Mutating a minibinder against an S4 domain protein

The target is an S4 domain protein from Veillonellaceae.

Target sequence: MKDIVIKTEKIQLDQFLKWADIVESGGQAGFLIADKKVIVNGEICTVKRKQLVTGDVIIIKDNGKYRLVGAK

Starting binder sequence: SALLRRARRLAARIRRRVRRFRRSAGGSARARLRLLRRIFAEFRRIMRLLEYLVRRGDRRDRAAARELFREMWSLRSEMRRELEEVIRELAAEQ

Predicted complex (target, then binder):
């Protein structure tokens, strides 16, 4: 599992996918989300603008497992 | 279509370069980084082309482009892990 530091209190799912370099664009983020590749806290998430916070666990099928952490 | 054929040619070239990278195991970390940099430049190019084809292509092209996108994105995910490993090796050499 890989910790990803976010600089803000919240980040949208599509923004997170770009920030973590899982995709290169919002359009590509949309493809993964529509393909049901994204699991947020144990549930498949199809909401592109889903708000994520520190402590959230994101699993991306065929890619990896991520945890959002805050900057100190 | 001509754009889909171009995407398939790019995919074939990427697969060849990935095989070359895999065969470079045990070689110089800097040389392996140079191979990965080229591979990632090509991933950027093919994924943008496939994104365009999925959005703007005709019916046949859209389905094929989506399947190829899944394939290339999965391979990119694997190569990203390799890139992280090579970067750690270079950091450890300092």
């Amino acid at each position: 599992m890989k910790d990803i530091v976010i600089k803000t209190e919240k980040i949208q799912l599509d923004q997170f996918l770009k920030w973590a370099d899982i995709v290169e664009s919002g359009g590509q983020a949309g493809f993964l989300i529509a393909d049901k590749k994204v699991i947020v806290n144990g549930e498949i998430c199809t909401v592109k603008r889903k708000q994520l916070v520190t402590g959230d666990v994101i699993i991306i099928k065929d890619n990896g497992k991520y945890r959002l952490v805050g900057a100190k | 279509s001509a754009l889909l054929r171009r995407a398939r040619r790019l995919a074939a070239r990427i697969r060849r370069r990935v095989r070359r990278f895999r065969r470079s195991a045990g070689g110089s970390a800097r040389a392996r980084l140079r191979l990965l940099r080229r591979i990632f430049a090509e991933f950027r190019r093919i994924m943008r082309l496939l994104e365009y084809l999925v959005r703007r292509g005709d019916r046949r092209d859209r389905a094929a482009a989506r399947e190829l996108f899944r394939e290339m994105w999965s391979l990119r995910s694997e190569m990203r892990r390799e890139l992280e490993e090579v970067i750690r090796e270079l950091a450890a050499e300092q």

All structures and effects on binding described here come from computation rather than experiment.

Q: What happens when the starting design takes E51L, in its second helix?

A: Predicted binding is greatly reduced. The binder's E51 hydrogen-bonds to target S25 and Q28 while resting against G27, Q28 and F31. Leucine keeps the packing but cannot make the hydrogen bonds, which suggests that this site needs a polar partner. Binder R66 also loses its salt bridge to target D35 and its hydrogen bond to the F31 backbone. The starting design remains the running best.

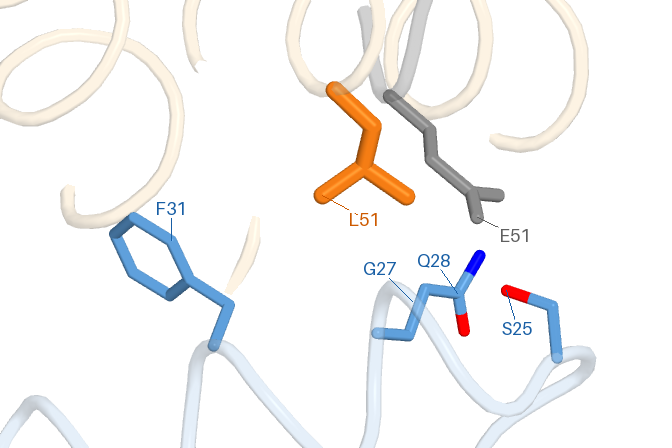
E51L, with the old side chain in gray, the new one in orange, and target S25, G27, Q28 and F31 in blue. These views use one predicted model apiece and draw its polar contacts as dashes; only those that persist from model to model count as bonds in the text.

Q: How does F69L, in the binder's third helix, fare?

A: It scores far below the running best and is dropped. The F69 ring lies against target Q28 and F31, whereas the smaller leucine reaches only F31. Binder R66 again loses both polar contacts. The broad ring is probably needed to span this patch.

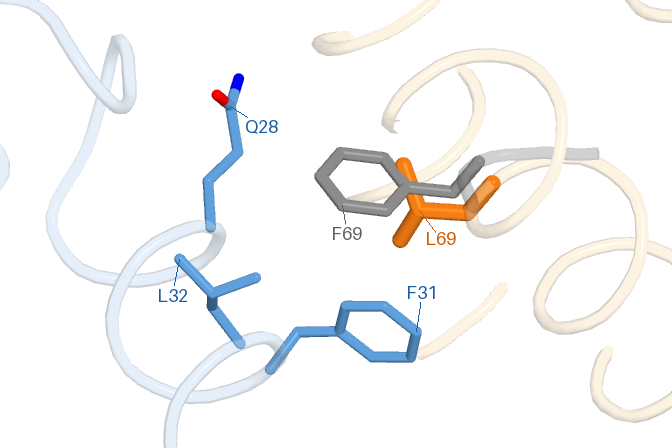
F69L with target Q28, F31 and L32.

Q: What is the effect of V54E, in the binder's second helix?

A: Predicted binding is sharply reduced, so valine stays. Both side chains touch target F31, but glutamate brings a charge against the nonpolar ring, where shedding water is likely to be costly. Some new packing appears nearby, while binder E51 loses its hydrogen bond to target Q28 and binder R66 loses its polar contacts.

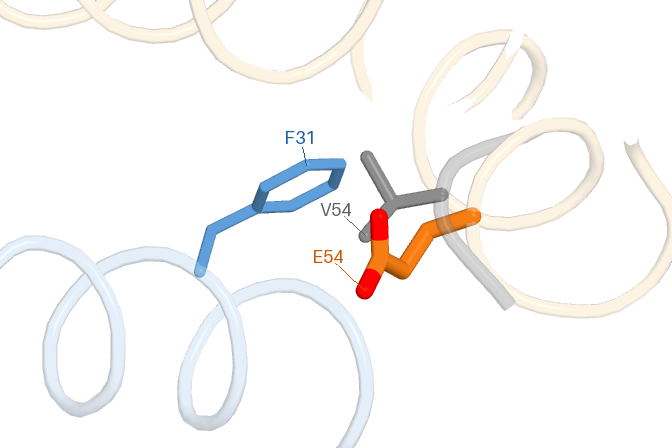
V54E beside target F31, with the old binder laid onto the new pose.

Q: What if the binder takes F40L, V54I and W73F together?

A: This design scores above the start and becomes the running best, carrying all three mutations forward. Position 40, in the second helix, has no lasting target contact with either residue. I54 stays on target F31 with a slightly larger nonpolar side chain. In the third helix, F73 sits against target I22, L32, I60 and N63 as tryptophan does, but without the hydrogen bond to the I22 backbone.

That bond seems dispensable, as does the one from binder E51 to target Q28, which also disappears. A better nonpolar fit may explain the gain, but no single mutation can be credited.

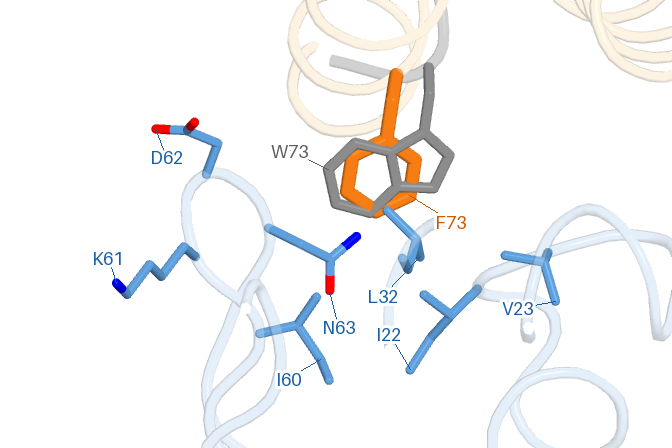
W73F among target residues including I22, L32, I60 and N63.

Q: How does R80M, in the binder's third helix, compare with the running best?

A: Predicted binding is essentially unchanged. Arginine forms a salt bridge with target D21, which methionine only grazes. The loss may be tolerable because binder R76 also pairs with D21. R80 is retained.

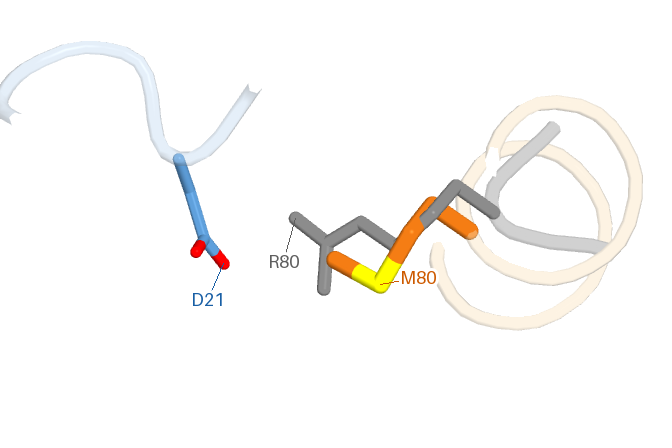
R80M near target D21.

Q: What does R55Y do in the binder's second helix?

A: Predicted binding is improved, and Y55 joins the running best. Arginine has no stable contact here, whereas tyrosine lies against target G27 and hydrogen-bonds to the backbone of G27 and F31. Glycine has no side chain to cover the target helix, which plausibly lets the ring come close and bring its hydroxyl to the backbone.

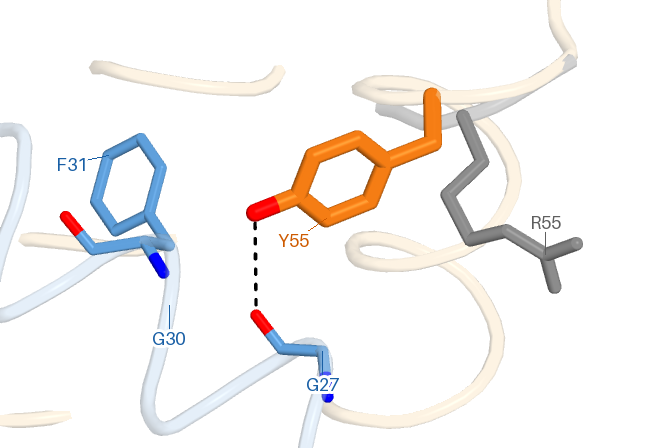
R55Y with target G27, G30 and F31.

Q: Where does a design with R66K, in the third helix, stand?

A: It scores level with the running best and is not adopted. By now binder R66 simply leans on target F31, without its original polar contacts, and lysine's long carbon chain appears to serve equally well.

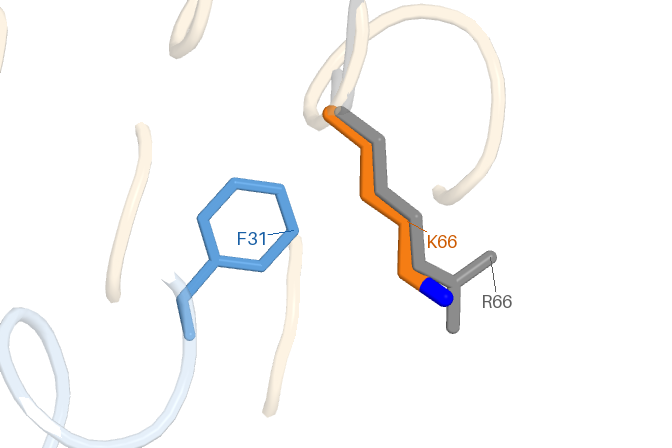
R66K beside target F31.

Q: What follows from S74P, also in the binder's third helix?

A: Predicted binding is about the same, and serine stays. Proline settles against target D62, which serine hardly reaches. Binder F69 adds contact with target L32, and binder R76 forms a salt bridge with target E24. Proline's tendency to strain a helix might offset these additions, but the contacts alone do not explain the result.

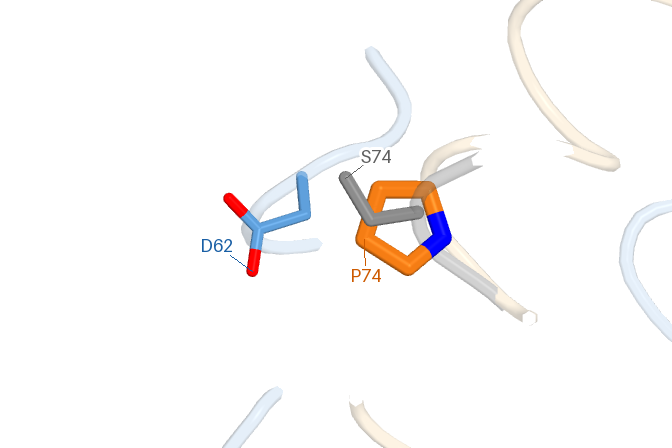
S74P next to target D62.

Q: What happens when R66K and S74P are combined with E84N, farther along the same helix?

A: The design scores on a par with the running best, which is kept. K66 and P74 make the same contacts as before, and binder S77 gains a hydrogen bond to the target's D62 backbone. Neutral N84 gives up the salt bridge to target K2. Either that bridge contributes little or the new contacts compensate.

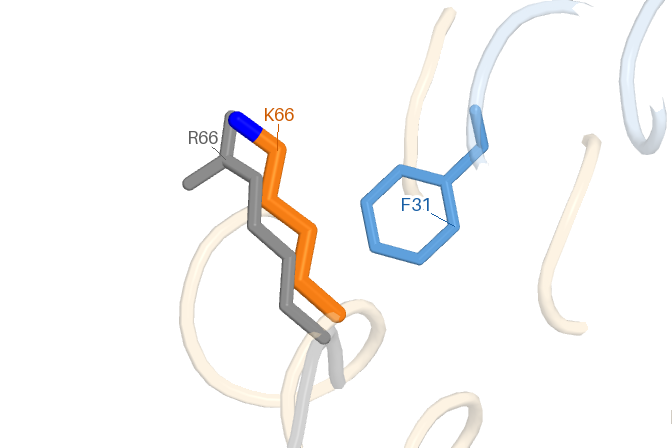
R66K from the combined design, with target F31.

Q: How does R80M fare now that the binder carries Y55?

A: Once more, predicted binding is effectively unchanged and the mutation is left out. The salt bridge to target D21 again gives way to a glancing contact, supporting the view that it is optional.

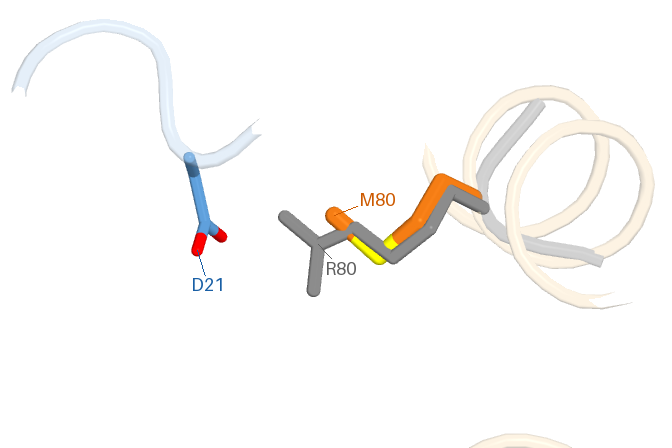
R80M and target D21.

Q: What comes of making A31R, S74P and E84N in the binder?

A: The design scores about even with the running best and is set aside. Binder position 31, in the second helix, does not engage the target before or after. The other two mutations repeat the exchange of a salt bridge at target K2 for contact at D62.

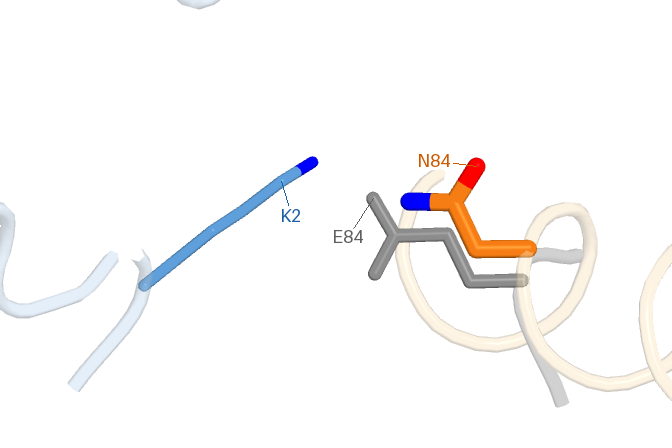
E84N near target K2.

Q: And if the binder takes G26R, in a loop, with R66K and E84N?

A: Predicted binding is much the same, so none is kept. Neither residue at binder position 26 holds a target contact, K66 stays against target F31, and N84 loses touch with target K2. With no new contacts to compensate this time, the K2 salt bridge looks minor.

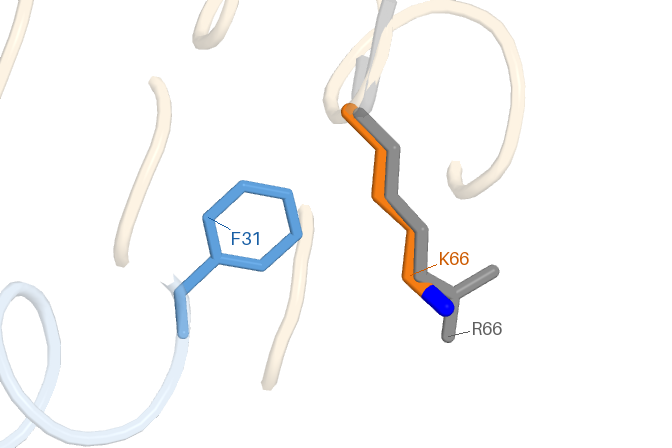
R66K against target F31.

Q: What is the result of the binder mutations A2R, M47F and R66K?

A: The design roughly ties the running best, which stands. Position 2, in the first helix, makes no persistent contact, and K66 again rests on target F31. In the second helix, F47 only brushes target Q28, just as methionine does, so the ring apparently finds little to grip.

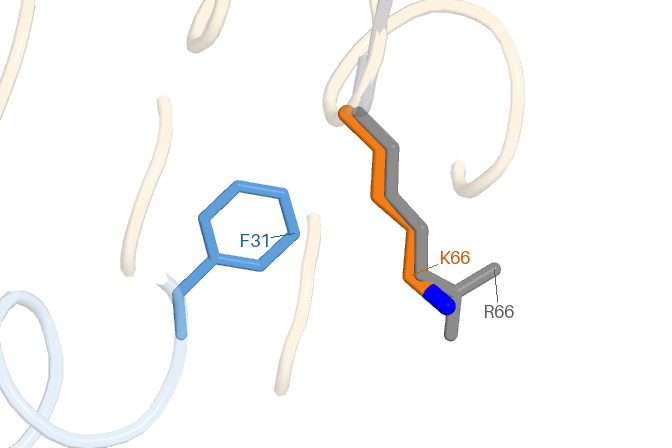
R66K with target F31.

Q: How does the binder respond to M47T, Y55Q and R70N?

A: It scores below the running best, and the mutations are discarded. T47 gains a hydrogen bond to target E24. Q55 touches target F31 but lacks tyrosine's backbone hydrogen bonds and its contact with G27. In the third helix, R70 lies against target F31 and K37 and forms a salt bridge with D35, while the shorter N70 scarcely reaches D35 or K37.

The losses at 55 and 70 probably outweigh both the new bond and the removal of a positive charge beside target K37, although their shares cannot be separated.

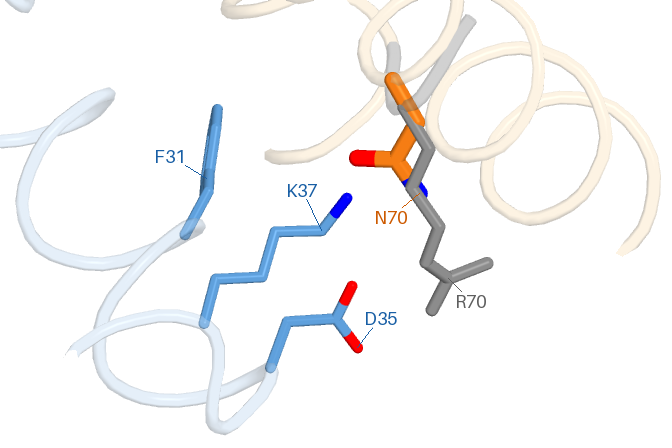
R70N with target F31, D35 and K37.

Q: What do R44K, I54E and R81A do together in the binder?

A: Predicted binding is greatly reduced, and the running best stays. K44, in the second helix, preserves the contact with target E24. A81, in the third, loses arginine's hydrogen bond to the target's N63 backbone. E54 no longer holds target F31, and the neighbouring binder Y55 loses its hydrogen bonds to the target backbone. Given the result of V54E alone, the glutamate is the likeliest cause, though the other mutations may contribute.

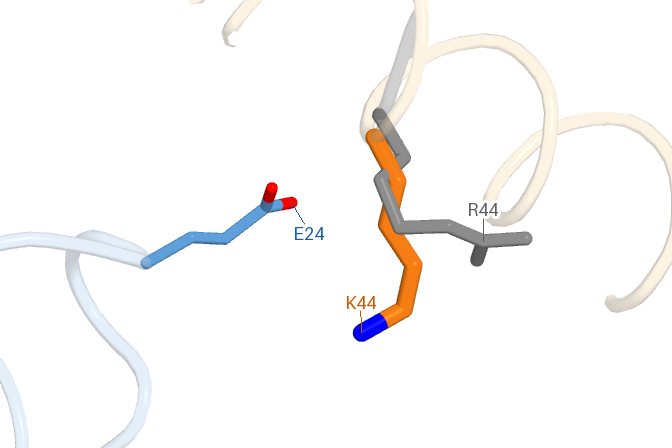
R44K beside target E24.

Q: What is the effect of G27L, in a loop of the binder?

A: It leaves predicted binding practically unchanged and is not carried forward. Neither glycine nor leucine makes a lasting contact with the target from this position.

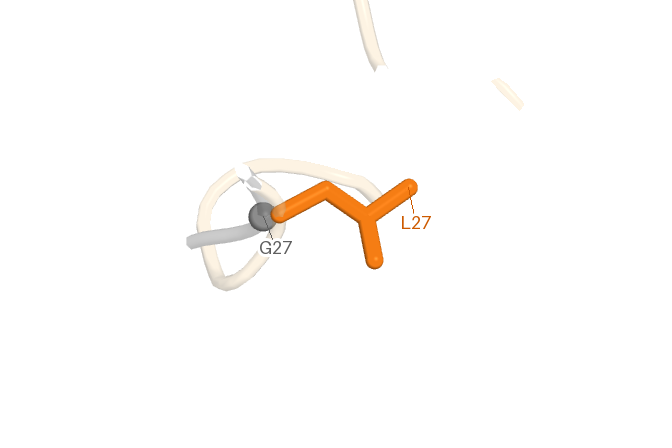
The binder's G27L, with no target residue close enough to draw.

Q: How do A63E, E78A and R80M, all in the binder's third helix, work out?

A: The design scores level with the running best and does not replace it. Positions 63 and 78 have no regular target partner before or after, and M80 again gives up the salt bridge to target D21 at no evident cost.

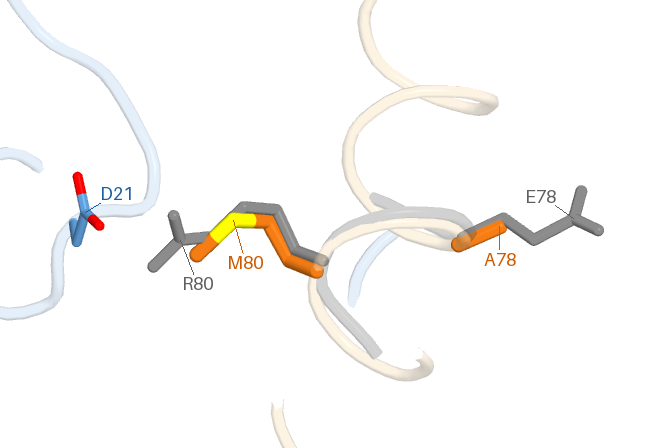
R80M and E78A with target D21.

Q: What about E93M, near the binder's C terminus?

A: Predicted binding is virtually unchanged, presumably because neither side chain engages the target from this end of the third helix. E93 stays.

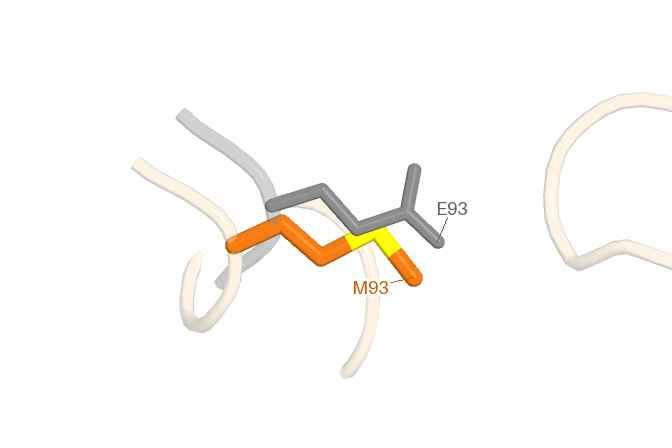
E93M, with no target residue near enough to draw.

The best design overall carries F40L, V54I, R55Y and W73F. It scores above the starting design, and its interface is predicted with confidence.

Final binder sequence: SALLRRARRLAARIRRRVRRFRRSAGGSARARLRLLRRILAEFRRIMRLLEYLIYRGDRRDRAAARELFREMFSLRSEMRRELEEVIRELAAEQ

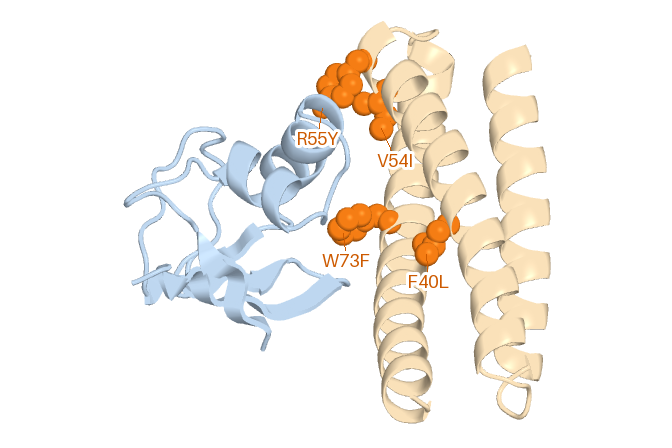
The final complex, with the target in pale blue, the binder in pale orange, and side chains that differ from the start as orange spheres.

The predictions favor a binder that closely covers the target helix around G27, Q28 and F31. On the binder, this means a nonpolar valine or isoleucine at 54, a phenylalanine at 69, and a glutamate at 51 that hydrogen-bonds to target S25. Tyrosine at 55, reaching the target backbone, is the only mutation that improves predicted binding when made alone. An aromatic residue at binder position 73 covers target I22, L32 and I60, and phenylalanine suffices. Binder R70, paired with target D35, seems worth keeping, as may R81, although each is changed only alongside other mutations.

The predictions are tolerant of lysine at binder position 66, of losing the salt bridge from 80 or 84, and of the mutations tried away from the interface. The changes to avoid are a negative charge at 54, next to target F31, and leucine in place of either the polar side chain at 51 or the ring at 69.